# Substitutions in a nanobody against an archaeal N-acetyltransferase

The surface covered by this nanobody, on an N-acetyltransferase from Archaea, combined a largely hydrophobic strand near the N terminus, neighbouring loops and one face of a helix. All structures and outcomes described here were computed, so binding was predicted and never tested at the bench.

Target sequence: MNLNWVIGLAPKDLDPLWSQAVIDLFMTETKEKYLTSTLRSLPVEPWAANLFLVDGTGPENLQGLMWTSKLSPEIIRVVAFVIRSELQGNGWGSQCWGHFVTAAKQSGFSMVQLEVRSENTRAIEFYKRRGLEVITQIKGYYKSGLGLMMRGPI

Starting nanobody: EVQLVESGGGVVQPGGSLRLSCAASGSISDNYAMAWYRQAPGKQRELVALITSGLRAFSADSVKGRFTISRVNAKDTVYLQMNSLRPEDTALYYCYMYQIRGDTSEHYWGQGTLVTVSS

Predicted starting complex, target first:
């Protein structure tokens, strides 16, 4: 296994094979079904911290990704942050976060924001350790009913 | 380590063109992005254009259709072709590079090259 975080593609730049790989990753890990058109319309622009976790060079080797978007001049939003479950707990998320924070700071952002399901205690703990706090609850955002909006400095 | 050297700035009339270049040298990974940022007096530094090692290019809305970033595959040099220049394009233009090596990321800035658009 030769896993690396690489600078990946924005949704609108995916070819059909990469689109399918991302759709499959989201279905497997988050149960979110995407059509290709819906995926390509996500509000993620090309930039240096669109990050893909890959084992090799082709889309069949996609193991995780992070996509972000500008929420305001100072706040960047994590749109998607997915790593295959069998790879979690091995530091890949922490490594991605480090790359992302460095790039975001260089681009002038000072805060990060995201949404997470209230029952996803592992993700909530991960974000709390990185300085994010729950700032509000979001009813109806997820099928489970309760989402959390988290924000913190970077 | 990577060093970035910009060139091609100068004074030009509105409607004119300039081509900026940024040569990267040193320990360059296969996993990078290069970009042009600009900063006008009293303004925050803003992204102008970006290209990845996978040859995907992006231009900011303010320069879309007028500025094009490109790269020569055999060289670690990026170009910014600037057409239909306007006085509001006057700024110090910086080359920027972001690269990933294993579990680390590296960021580099050039010294900047001045572009002045005035009649």

Numbering is sequential along each chain and follows no antibody scheme. In the starting model, CDR1 lay against the target's strand at W5, V6 and I7, while CDR2 met target L9, D13, P46 and W47. CDR3 reached target I7 and A48 and ran along the helix from Q95 to Q106. Each candidate was made from the best design so far, called the current lead, which at first was the starting nanobody.

## 1. S105I

S105 in CDR3, which grazed target H99 and T102, became isoleucine. The candidate underperformed the current lead in silico and was dropped. It had no reliable pose, but a larger, nonpolar side chain may have fitted poorly beside the helix.

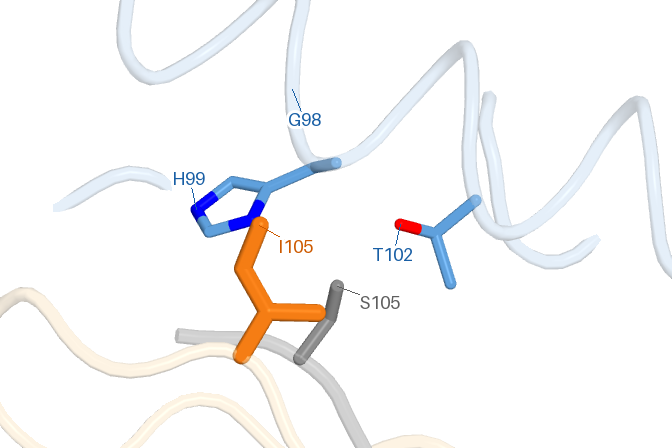
S105I beside target G98, H99 and T102, with the old side chain gray, the new one orange and target residues blue. Only one of the repeated predictions is pictured each time, with dashes for its possible hydrogen bonds; some don't hold up in repeat predictions, and the text doesn't count them.

## 2. A33Y

Tyrosine replaced A33 in CDR1, whose methyl group rested on target I7. In silico, this candidate underperformed, and alanine stayed. The complex could not be modelled confidently; perhaps a long, rigid aromatic side chain was hard to accommodate here.

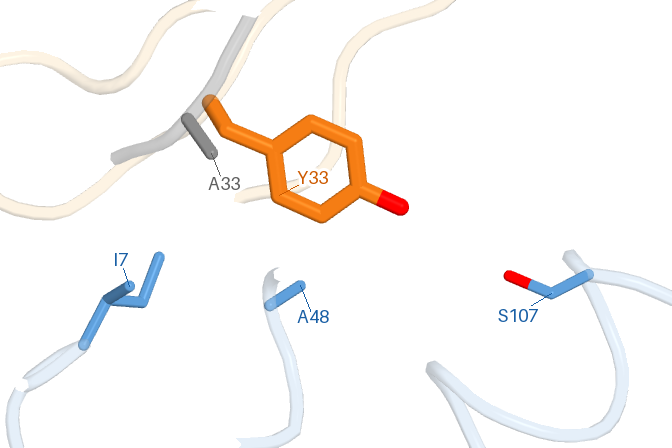
A33Y with target I7, A48 and S107.

## 3. A33G

Glycine removed the methyl group with which binder A33 touched target I7. The candidate roughly matched the current lead and was not adopted. G33 only brushed I7, but binder T52 now lay against that residue, possibly compensating.

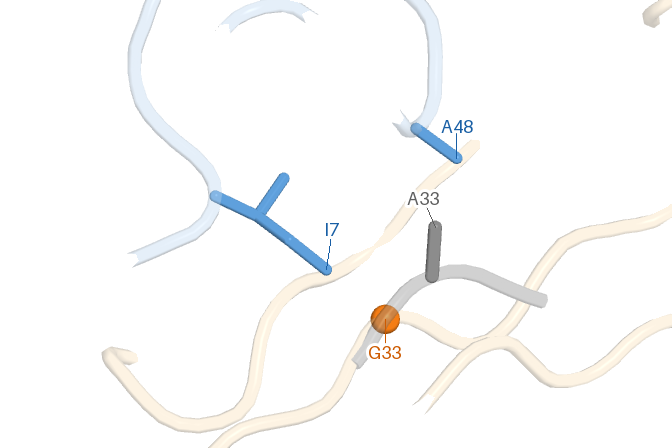
A33G with target I7 and A48.

## 4. N31L

N31 in CDR1 hydrogen-bonded to the backbone of target W5 and I7 and leaned on V6. Its substitution by leucine underperformed in silico and was discarded. No dependable pose emerged. Leucine is similar in size but lacks the amide, suggesting that hydrogen bonding to the strand mattered.

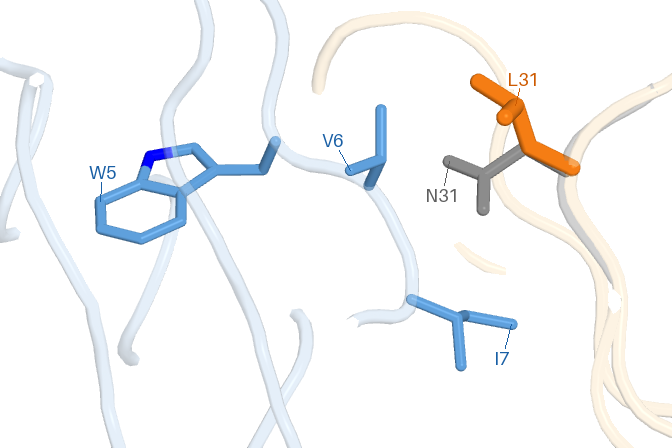
N31L, laid onto the earlier design's pose, with target W5, V6 and I7.

## 5. I100N

I100 in CDR3, which lay against target H99, became asparagine. The current lead stayed, as the candidate underperformed in silico. Its placement was uncertain, but a polar amide was probably a poor replacement for hydrocarbon against the histidine.

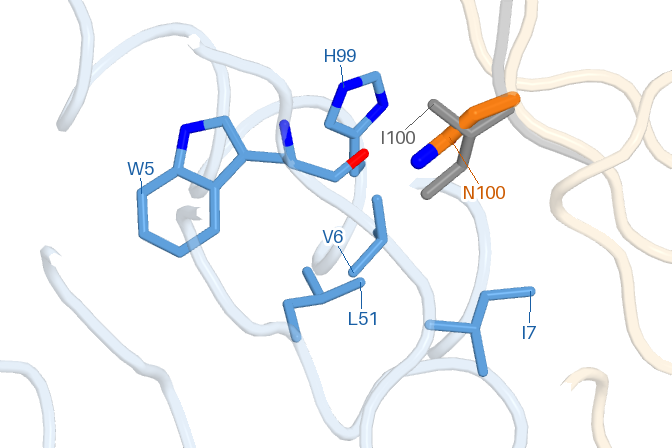
I100N, laid onto the earlier design's pose, with target I7, L51 and H99.

## 6. T104V

Valine exchanged a hydroxyl for a methyl at T104, a CDR3 residue that skimmed target H99. The computed result was about level, and threonine was retained. V104 remained peripheral, which may explain the tolerance, while binder L50 gained contact with target A48.

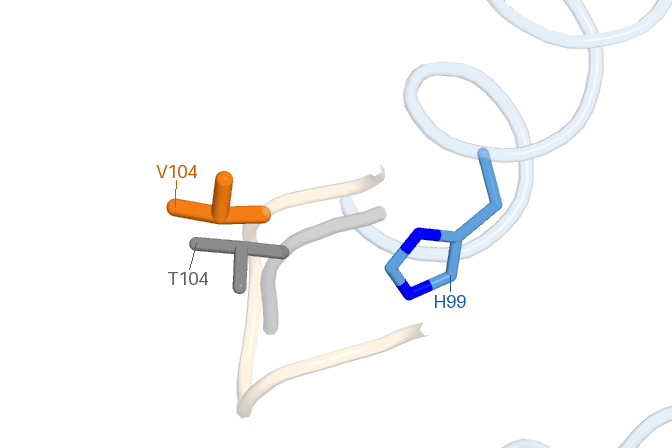
T104V with target H99.

## 7. I100T

Threonine took the place of binder I100 against target H99. This substitution underperformed in silico and was set aside. No trustworthy pose was found. Threonine keeps isoleucine's branching at the beta carbon, so the missing property was more likely nonpolar bulk.

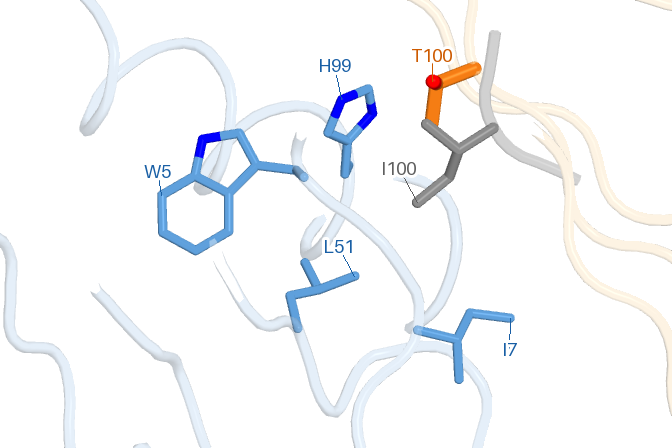
I100T with target W5, I7, L51 and H99.

## 8. G102I

G102 in CDR3, in glancing contact with target Q95 and H99, became isoleucine. The candidate underperformed in silico, leaving the current lead unchanged. It could not be placed with confidence. A beta-branched residue may have restricted a loop conformation that glycine allowed.

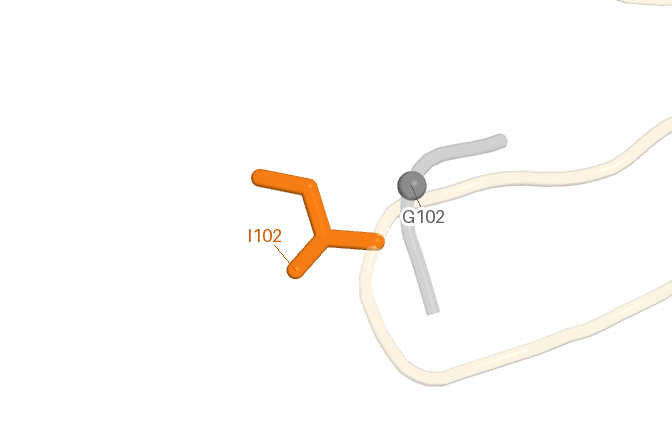
G102I, with no target residue close enough to be drawn.

## 9. N31F

Phenylalanine replaced binder N31, the hydrogen-bonding partner of the target's W5 and I7 backbone. In silico the candidate underperformed, and asparagine remained. The pose was unresolved, but phenylalanine, like leucine, offers no side-chain donor or acceptor, again pointing to the amide.

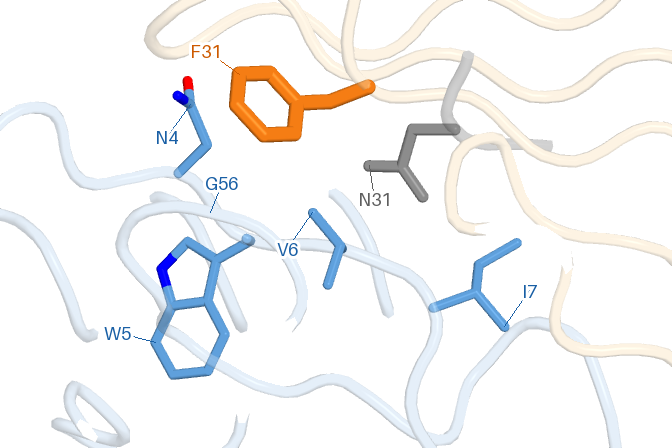
N31F with target N4, W5, V6 and I7.

## 10. S105L

Binder S105, at the fringe of target H99 and T102, was changed to leucine. This candidate underperformed in silico and was not kept. Its contacts could not be assigned reliably. Since isoleucine had behaved alike, added bulk or loss of the hydroxyl seemed a likelier cause than branching.

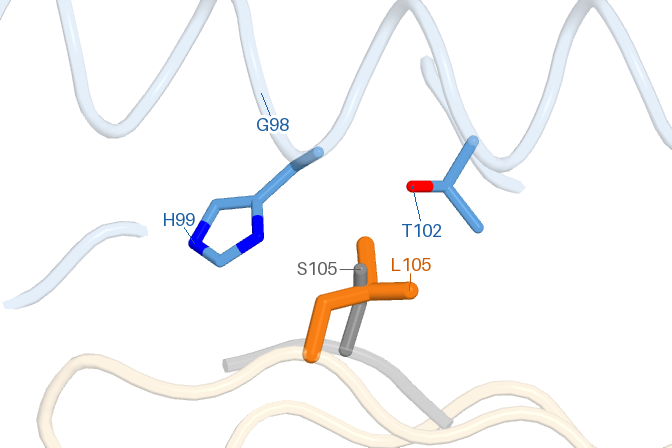
S105L with target G98, H99 and T102.

## 11. G102Y

Tyrosine was placed at binder G102, which scarcely reached target Q95 and H99. The candidate performed on a par with the current lead and was not carried forward.

Y102 made equally little contact. Elsewhere, binder Q44 gained a hydrogen bond to target K70, D61 a salt bridge with target K12, and F58 contact with target L9. Binder N31 lost its bond to target I7, and H107 its contact with target A103, so the changes may have cancelled. Size alone evidently did not explain the result with isoleucine.

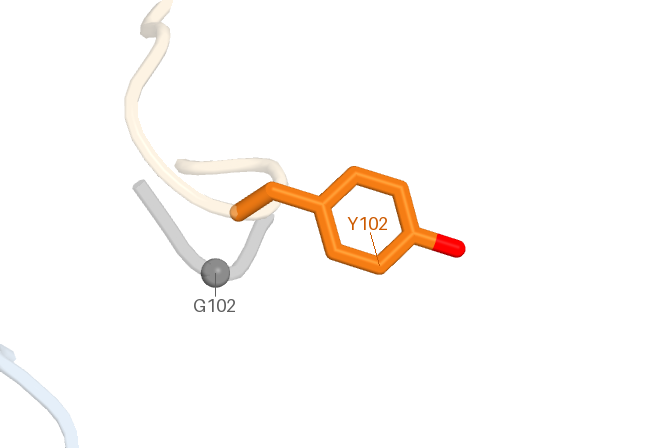
G102Y, with no target residue near enough to be drawn.

## 12. Y98F

Y98 in CDR3 sat among target I7, A48 and A103 and hydrogen-bonded to the backbone of target H99. Phenylalanine removed its hydroxyl. The candidate outperformed the starting design in silico by a wide margin and became the current lead.

F98 kept the nonpolar contacts without the hydrogen bond, and framework Q44 gained a bond to target K70. Burying a hydroxyl means stripping water from it, a cost that the original hydrogen bond may not have repaid in such hydrophobic surroundings.

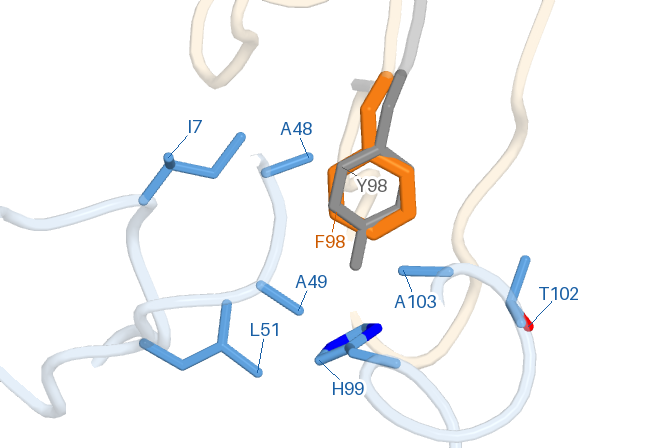
Y98F with target I7, A48, H99 and A103.

## 13. D103S

With F98 in place, serine replaced D103, a CDR3 residue resting on target Q95. Little changed in silico, so aspartate stayed. S103 still met Q95, suggesting that the charge was dispensable, and binder F98 added contacts with target H99 and T102.

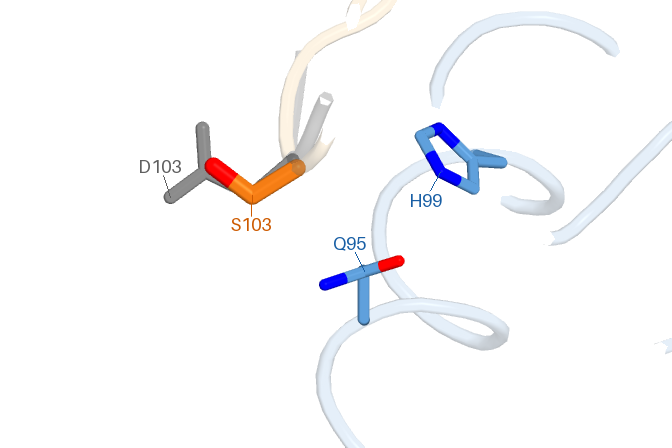
D103S with target Q95 and H99.

## 14. H107A

H107 in CDR3, then lying against target T102 and Q106, was shortened to alanine. In silico this candidate far outperformed the current lead and succeeded it.

A107 retained only the contact with Q106. Binder Y96 now touched target A48 and F98 touched target H99, although binder K64 came near the like-charged target K12. The smaller residue plausibly let CDR3 settle more closely, outweighing any repulsion.

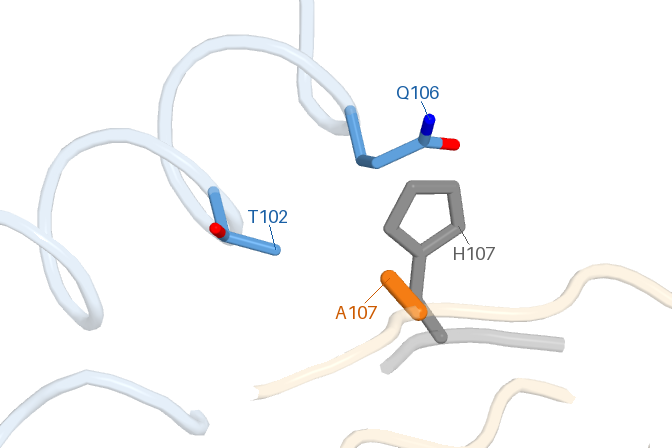
H107A with target T102 and Q106.

## 15. Y96F

In the current lead, now Y98F+H107A, the CDR3 residue Y96 rested on target A48. Substitution by phenylalanine gave a comparable computed result and was not retained. F96 only grazed target A48 and Q106, so the hydroxyl apparently made little net difference here.

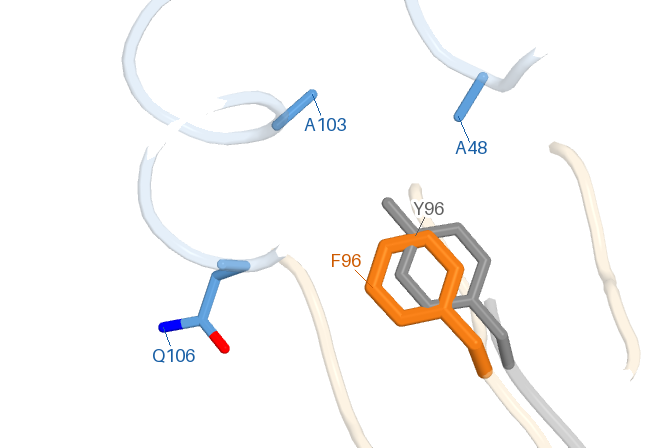
Y96F with target A48, A103 and Q106.

## 16. A33L

Leucine enlarged binder A33, the neighbour of target I7. The candidate ran about even in silico, and alanine was kept.

L33 still touched I7. Binder L50 shifted from target W47 to P46, while target K12 lost both its salt bridge with binder D61 and its proximity to binder K64. Flexible leucine may have fitted where tyrosine had not, although the two were tried in different leads.

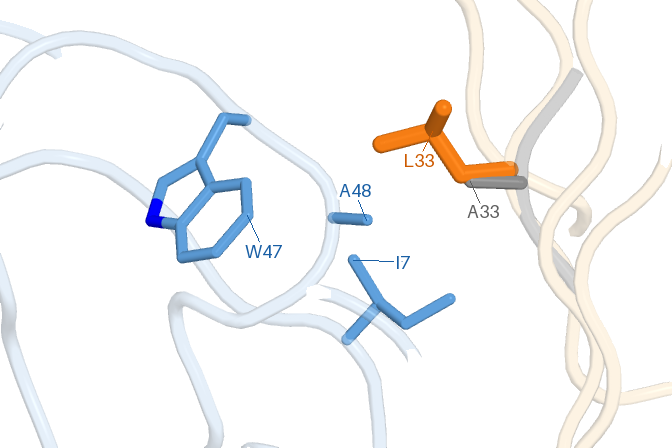
A33L with target I7, W47 and A48.

## 17. S105N

Binder S105, by now lying against target H99 and hydrogen-bonding to it, became asparagine. The candidate underperformed heavily in silico and was dropped.

N105 touched and hydrogen-bonded to both target H99 and T102. However, binder F58 lost contact with target L9, Y96 left target A48, and W109 lost its bond to the backbone of target Q106. The longer side chain may have gained local bonds by displacing the wider interface.

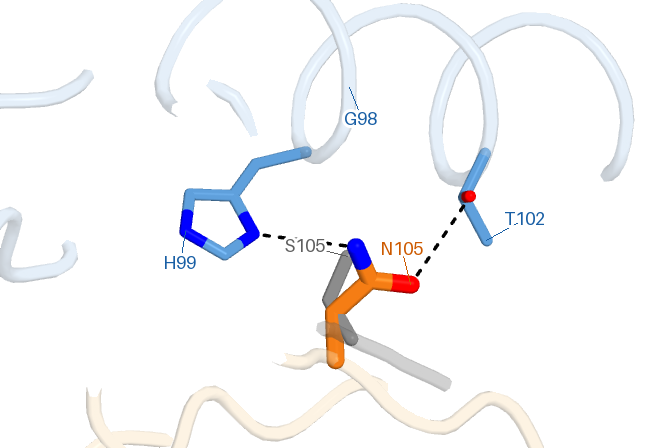
S105N with target G98, H99 and T102.

## 18. S105T

Threonine added a methyl group to binder S105, the hydrogen-bonding neighbour of target H99. By a large margin, the candidate underperformed in silico, and serine stayed.

T105 kept the bond and also touched target T102. Yet binder F98 lost contact with T102, Y96 left target A48, and the G102 backbone lost its bond to target H99. Even one extra methyl apparently crowded the loop against the helix.

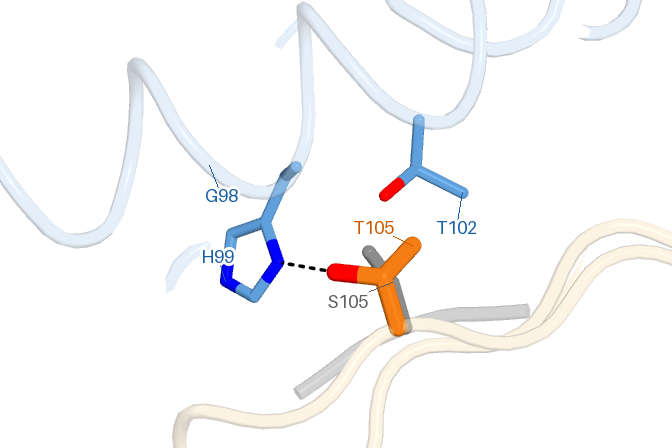
S105T with target G98, H99 and T102.

## The final design and what the predictions favored

The best design was Y98F+H107A, which far outperformed the starting nanobody in silico and had a confidently predicted interface.

Final sequence: EVQLVESGGGVVQPGGSLRLSCAASGSISDNYAMAWYRQAPGKQRELVALITSGLRAFSADSVKGRFTISRVNAKDTVYLQMNSLRPEDTALYYCYMFQIRGDTSEAYWGQGTLVTVSS

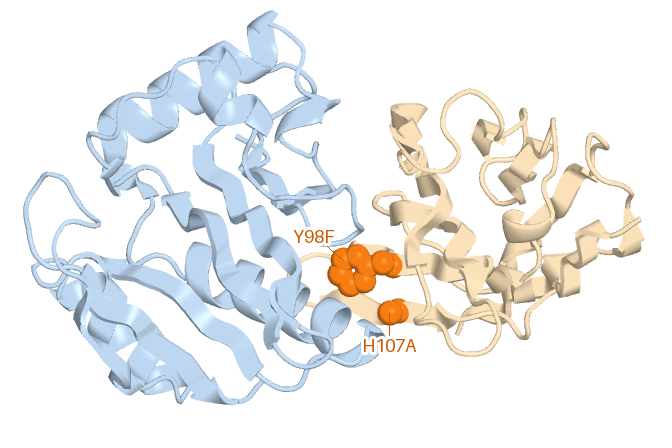
The final complex, with the target pale blue, the binder pale orange and the side chains of Y98F+H107A as orange spheres.

The predictions favored an aromatic ring without a hydroxyl at binder position 98, seated among target I7, A48 and A103. Along the target's helix, they favored alanine at binder position 107, hydrophobic isoleucine at 100 and serine at 105, the last two meeting target H99. At the strand, they favored asparagine at binder position 31, hydrogen-bonded to the target's backbone.

Binder positions 96, 103 and 104 each tolerated the one substitution tried. The changes to avoid were hydrophobic residues at 31, small polar residues at 100, tyrosine at 33, isoleucine at 102 and every tested enlargement of serine at 105, even those that added local contacts.